# Side-chain changes in a minibinder against UDP-N-acetylglucosamine kinase

The target was a UDP-N-acetylglucosamine kinase from Cytophagales, possibly a single domain of the protein. The binding site was a largely helical surface that mixed hydrophobic, polar and charged side chains.

Target sequence: MNIYVIAGPPGIGKSTSGKNFIPRKTPIIDQDLAGYQYKKQGFSDYRDLASLSTQQKVRDHLFVQKNFALELNLGFSSHYEYLKSISGFDPSNRVHLLLFFTDNLSLCIDRAKIRHLSGGHEVKQEIIEEMYASTLPLFEQHKKLFSSVRLIDVQNTIITEPRQHSENLPAWISTNNLTGYLLN

Starting minibinder, 92 residues: MSKDEEADLLIRKMLIELINIFQVKGLFPPEEREALLKLVEEIKKDPDSFTVEKLYNIQKKHHGPKVKLTPKKREKMLKKAKKYLEKIRALQ

Predicted structure:
Amino acid sequence: MNIYVIAGPPGIGKSTSGKNFIPRKTPIIDQDLAGYQYKKQGFSDYRDLASLSTQQKVRDHLFVQKNFALELNLGFSSHYEYLKSISGFDPSNRVHLLLFFTDNLSLCIDRAKIRHLSGGHEVKQEIIEEMYASTLPLFEQHKKLFSSVRLIDVQNTIITEPRQHSENLPAWISTNNLTGYLLN
Amino acid sequence: MSKDEEADLLIRKMLIELINIFQVKGLFPPEEREALLKLVEEIKKDPDSFTVEKLYNIQKKHHGPKVKLTPKKREKMLKKAKKYLEKIRALQ
């Protein structure tokens, strides 16, 4: 079965645009959205409910071999350990990465602040900074996990796939030796 | 979809709905997954071989004492299983 991972630092904007890069009618499992919905319904334990609901949805899709997308930052090693347990559920599973990034940490911080002020959950700036700094190093460590990789630059609220010639590539692509993923 | 693939899917859906009655969290470990897939094949060969106790024993083995088969849960599981098993038998 096919598993799509919509990844990137908090505040990058993956929730807004991620569905545009996966097959139509693919269900998206999003723990943060589930938490927001439970909170809006008045549940004080909305975080635990979102975690339980998300775990059950992932397990159920894996067991019935139904394709799905998962929003997962992939900014900590624990996120990769979770993804390995998902992908290893069946040897036939193929994992497809949609990695959102940009050379603009302040964009991630500012967007996360706007989301919090609009009623979303808070992500502390130091956590955003840590995940941002770890995103590309962790991807390099775990890149063999993925059957396909698609890189998406979100700079200045413009979303582009870096399929351009090397002279037009965002620095985070060339500096981290990611140009090989543009030719697939 | 073939009748075999249709039966396989119905059995998998049945087992997930029954497992969710136990309110077990997390993914299936490889050993539990293997046991559940063996149960899928057993039910596909003979739908009348299924008992709620077979699934309970797998869940208790892998998730420990918090998995309990109360009379109320057993009755709920039998009602859900009956609906699925009727559909599965119709495919044979």

One stretch of the site included target L52, Q55, Q56, R59, D60, L62, F63 and V64, and another included target S85, I86, F89 and D90. The binder faced them with its first two helices and the connecting loop. All changes were made in the binder. Every structure and binding outcome described here was computed, and none was measured.

## Round 1: R33K

After R33K, the binder was predicted to hold the target more tightly than the starting design did. In helix 2, lysine did what arginine had done: it lay against target F89, hydrogen-bonded to that residue's backbone and formed a salt bridge with target D90. The backbone of binder G26 also gained a hydrogen bond to target R59, so the shorter cation may have let the loop settle better. The change was kept.

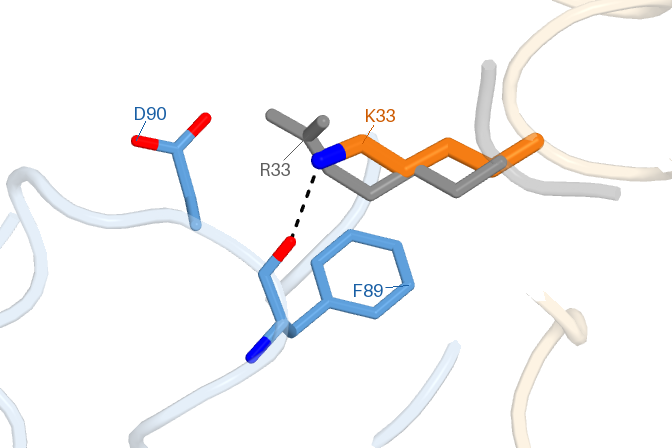
R33K is shown near target F89 and D90, with the old side chain gray, the new one orange and target residues blue. Each close-up shows one of several predicted models, with close polar atoms joined by dashes; some don't hold up in repeat predictions, and the text doesn't count them.

## Round 2: K25E

The K25E variant showed essentially unchanged predicted binding. Lysine at this loop position had touched target L52 and Q55, whereas glutamate touched only L52. Neither formed a salt bridge with the target, which may explain why reversing the charge mattered little. The change was not adopted.

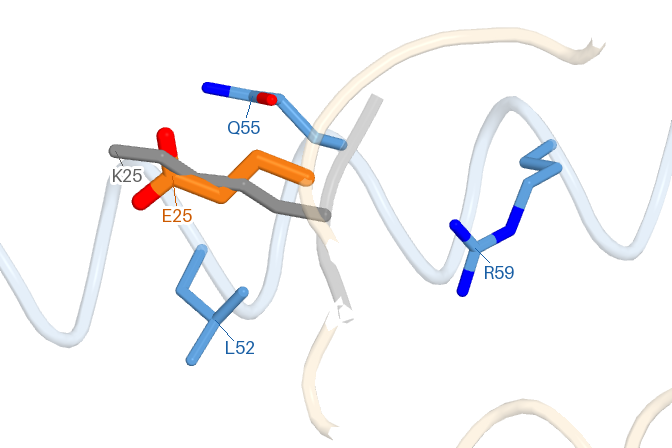
K25E is shown with target L52, Q55 and R59.

## Round 3: I16M+K25E

The computed result for I16M+K25E was improved binding. In helix 1, methionine retained isoleucine's contacts with target D60 and F63, while binder E25 touched target Q55 and no longer L52. Binder N20 gained packing and a backbone hydrogen bond with target Q56, and binder Q23 reached target L52. Because K25E alone had been neutral, the gain pointed to I16M, at least alongside the glutamate. A flexible, unbranched side chain may have seated the helix better. Both changes were carried forward.

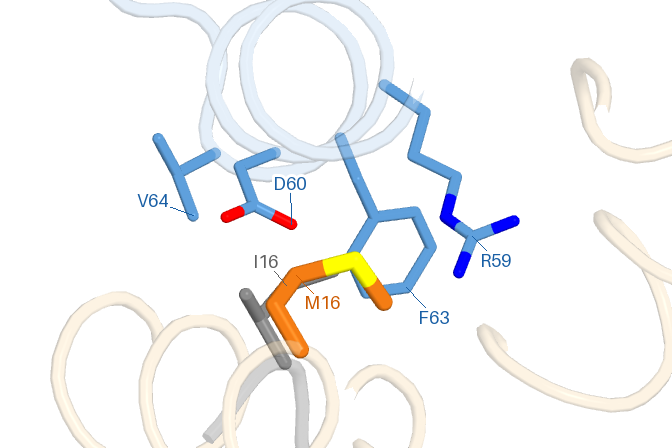
I16M is shown with target R59, D60, F63 and V64.

## Round 4: K33Y

For K33Y, the prediction was greatly reduced binding. Tyrosine rested against target F63 and F89 but gave up the hydrogen bond to the F89 backbone and the salt bridge with target D90. Binder Q23 and L37 also lost their target contacts. Aromatic packing apparently could not replace lysine's polar interactions, and the change was discarded.

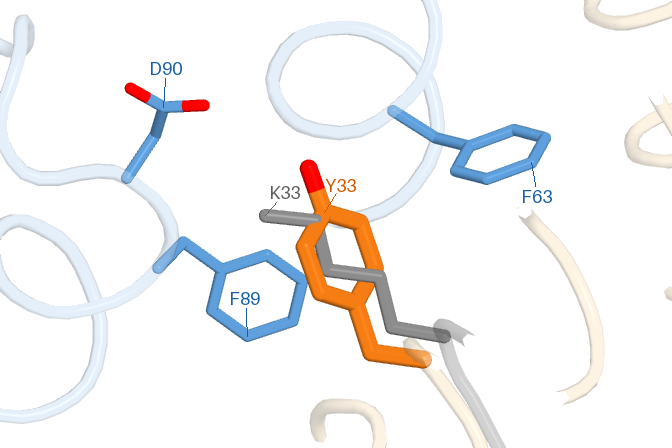
K33Y is shown with target F63, F89 and D90.

## Round 5: M16F+Q23R

With M16F+Q23R, modelled affinity fell far below that of the best design so far. Binder M16 had contacted target D60 and F63, and binder Q23 had touched target L52, but the variant could not be placed reliably on the target. A rigid ring may have crowded the helix, although no dependable contacts were available to implicate either change. Neither was kept.

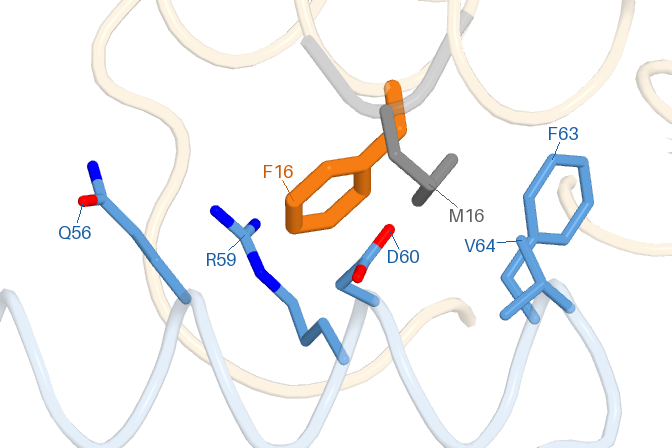
M16F is shown with target Q56, R59, D60, F63 and V64.

## Round 6: M16T+K33I+P65K+K66D

M16T+K33I+P65K+K66D was predicted to weaken binding sharply. Binder T16 still met target D60 and F63. Binder I33 touched target F89 but made neither the hydrogen bond nor the salt bridge, and binder F28 lost target F63. Binder loop positions 65 and 66 had no consistent target contact before or after. The polar losses echoed round 4 and were a plausible cause, though not an isolated one. The set was dropped.

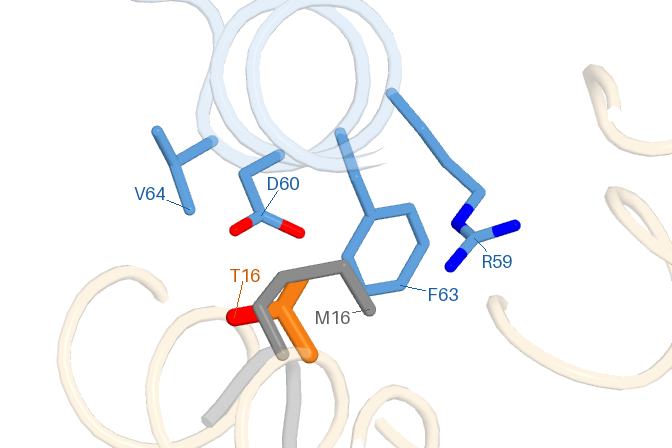
M16T is shown with target R59, D60, F63 and V64.

## Round 7: M16Y+L27W+L37Y+V40W

After M16Y+L27W+L37Y+V40W, the binder was expected to hold the target far more loosely than the best design so far. Binder L27, in the loop, had nestled among target R59, L62, S85 and I86, while binder M16, L37 and V40 had gathered around target F63. No trustworthy bound arrangement emerged for the variant. The large aromatics may together have overfilled these spaces, and none was retained.

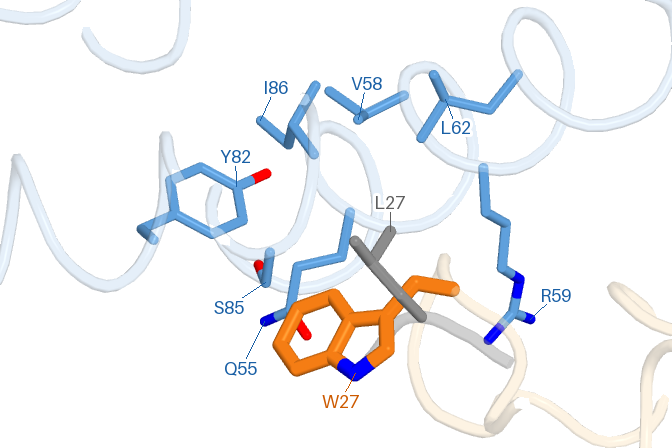
L27W is overlaid on the earlier design's pose, near target R59, L62, Y82, S85 and I86.

## Round 8: Q23L+G26E+L27F+K33W

The Q23L+G26E+L27F+K33W variant showed much poorer predicted binding. Binder L23 still touched target L52, but the backbone of binder E26 bonded only to target R59, losing Q55. Binder F27 met target Q55 and Y82 in place of leucine's partners. Binder W33 lay against target R59, F63 and F89 without lysine's polar bonds. With both the loop and helix 2 affected, no single change could be blamed, and all were discarded.

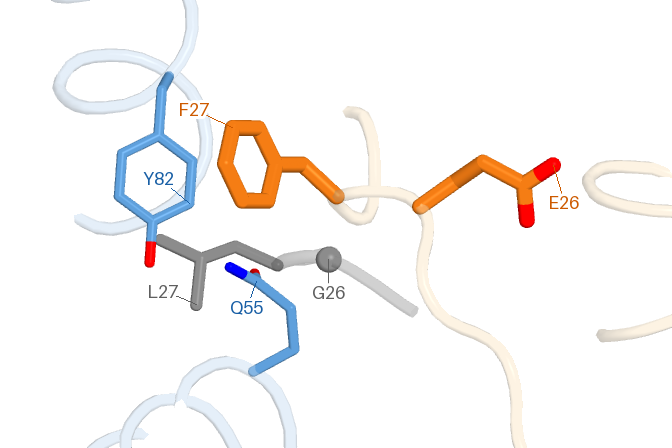
L27F and G26E are shown with target Q55 and Y82, with the old binder overlaid on the new pose.

## Round 9: Q23G+K33R+L36M+Y56F

The computed result for Q23G+K33R+L36M+Y56F was poorer binding. Binder G23 only grazed target L52 and Q56, and the backbone hydrogen bond between binder N20 and target Q56 disappeared. Binder R33 preserved the bonds to target F89 and D90, binder M36 stayed on target F63, and binder position 56, in helix 3, remained outside the interface. Reversing the round 1 change and removing the side chain at position 23 may both have contributed. The set was not kept.

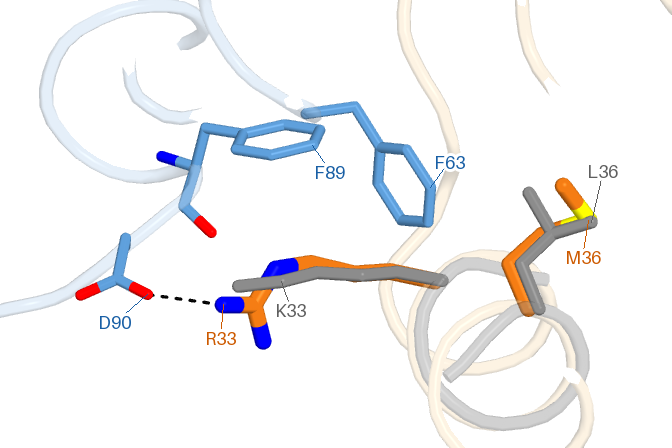
K33R and L36M are shown with target F63, F89 and D90.

## Round 10: G26N

For G26N, the prediction was reduced binding. The glycine backbone had hydrogen-bonded to target Q55 and R59, whereas asparagine only brushed them. Glycine readily adopts backbone angles that are costly for most residues, and the loop may have needed that freedom or simply the space. Glutamate here had also lost a bond in round 8. Glycine was retained.

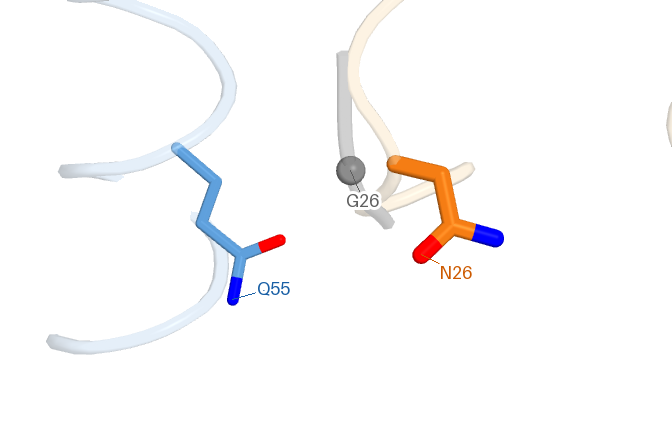
G26N is shown with target Q55.

## Round 11: I11A+I19V+Q23N+Q59M

With I11A+I19V+Q23N+Q59M, modelled affinity increased relative to the best design so far. Binder N23 touched target L52 as glutamine had, and binder V19, in helix 1, remained in marginal contact with target R59. Binder positions 11 (helix 1) and 59 (helix 3) had no lasting target contact in either form. The backbone hydrogen bond between binder N20 and target Q56 was lost, so it was evidently dispensable. The contacts did not explain the gain, and all four changes were carried forward together.

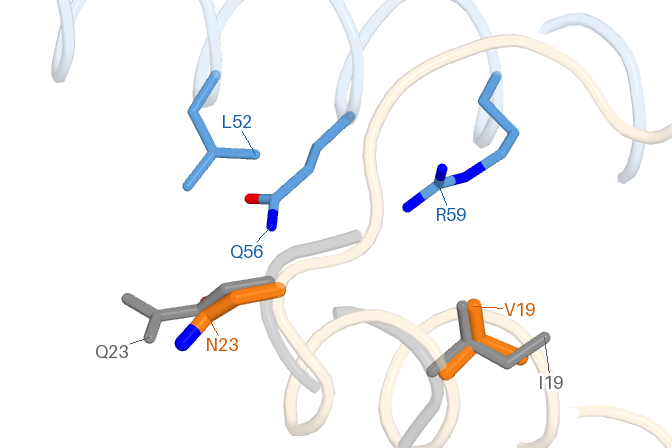
Q23N and I19V are shown with target L52, Q56 and R59.

## Round 12: N23D+E25K+F28Y+K33S

N23D+E25K+F28Y+K33S was predicted to weaken binding greatly. In the loop, binder D23 left target L52, binder K25 touched L52 instead of target Q55, and binder Y28 kept phenylalanine's contacts with target R59, F63 and F89. Binder S33 retained the hydrogen bond to the F89 backbone but could not form a salt bridge with target D90, which paired with binder R12 instead. Binder N20 also lost its bond to target R59. The missing charge at position 33 was again a likely contributor, and the set was rejected.

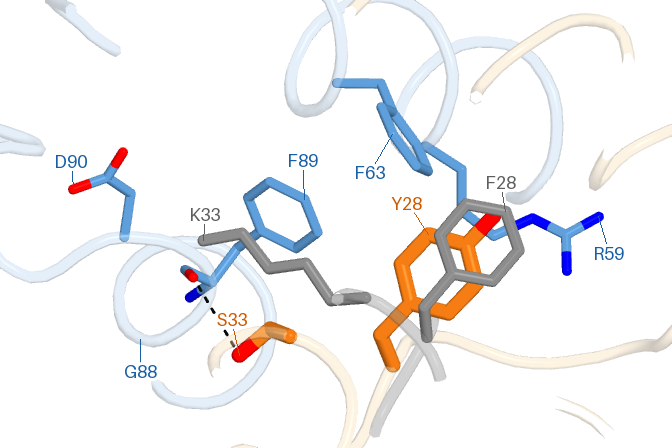
F28Y and K33S are shown with target R59, F63, G88, F89 and D90.

## Round 13: L9P+N20H

After L9P+N20H, the binder was predicted to hold the target more loosely than the best design so far. Binder N20 had hydrogen-bonded to both target R59 and D60, a role suited to an amide that can accept and donate at once. Histidine kept only the bond to D60. Proline lost leucine's faint contact with target V64 and may also have distorted helix 1. The two effects could not be separated, and neither change was kept.

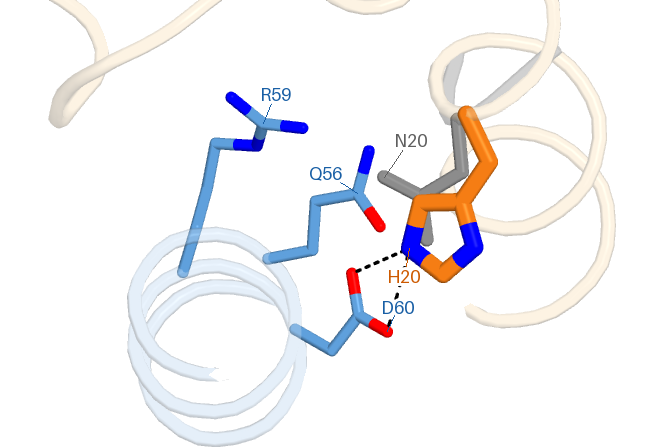
N20H is shown with target Q56, R59 and D60.

## Round 14: N20K+E25T+K33N+L36Y

The N20K+E25T+K33N+L36Y variant showed far poorer computed binding. Binder K20 formed a salt bridge with target D60 but no longer bonded to target R59, and binder N33 merely rested on target F89. Binder T25 touched target L52 instead of Q55. Binder Y36 stayed on target F63 while binder V40 came away from it, and binder G26 lost its bond to target R59. The new salt bridge apparently did not offset these losses, and the set was dropped.

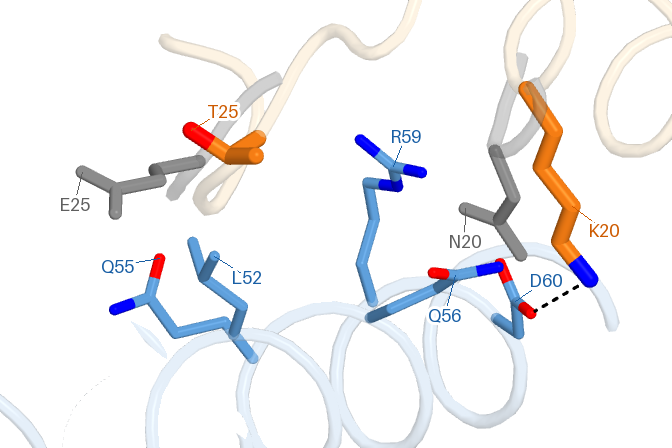
N20K and E25T are shown with target L52, Q55, Q56, R59 and D60.

## Round 15: R12I+K13Y+L36K+L37S

The computed result for R12I+K13Y+L36K+L37S was much poorer binding. In helix 1, binder R12 had hydrogen-bonded to the backbone of target F63 and lain against F63 and V64, while binder K13 had skimmed V64. In helix 2, binder L36 and L37 had also contacted F63. The variant's placement was too uncertain to assign new contacts, but removing that hydrogen bond and putting polar side chains beside the ring offered a plausible explanation. None of the changes was kept.

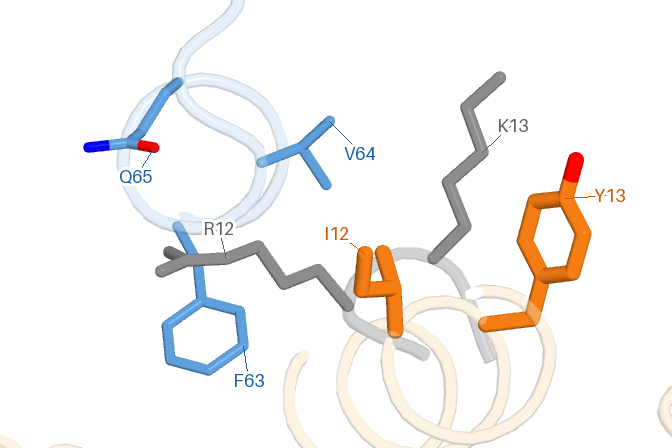
R12I and K13Y are overlaid on the earlier design's pose, near target F63, V64 and Q65.

## Final design

The best design overall came from round 11 and carried I11A+I16M+I19V+Q23N+K25E+R33K+Q59M. Its predicted binding was far better than that of the starting design, and its interface was modelled with confidence.

Final sequence: MSKDEEADLLARKMLMELVNIFNVEGLFPPEEKEALLKLVEEIKKDPDSFTVEKLYNIMKKHHGPKVKLTPKKREKMLKKAKKYLEKIRALQ

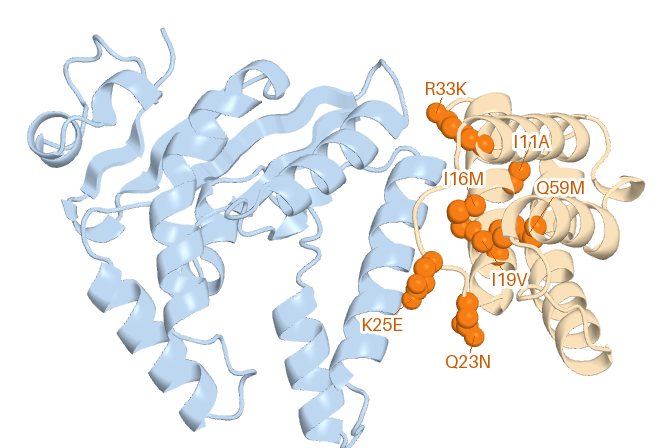
The final complex is shown with the target pale blue, the binder pale orange and the side chains that differ from the start as orange spheres.

## What the predictions favored

The predictions favored a moderately sized hydrophobic cluster around target F63, formed by binder M16, F28, L36, L37 and V40, with binder R12 bonding to the F63 backbone. Binder L27 supplied aliphatic packing against target R59, L62, S85 and I86. Flexible methionine appeared to suit binder position 16 better than branched isoleucine.

The favored polar contacts came from a cation at binder position 33, preferably lysine, for target D90 and the F89 backbone, and from asparagine at binder position 20, bridging target R59 and D60. In the loop, the backbones of binder V24 and G26 bonded to target R59, and G26 also bonded to target Q55. Binder position 25 tolerated either charge, and an amide side chain at position 23 maintained contact with target L52.

The clearest changes to avoid, each tested alone, were tyrosine at binder position 33 and asparagine at position 26. Every variant with an uncharged residue at position 33 was predicted to bind far worse. Combined changes also argued, with less certainty about individual positions, against aromatics at binder positions 16 and 27, bulky or polar replacements in the helix 2 patch facing target F63, proline in helix 1, and the loss of binder R12 or N20.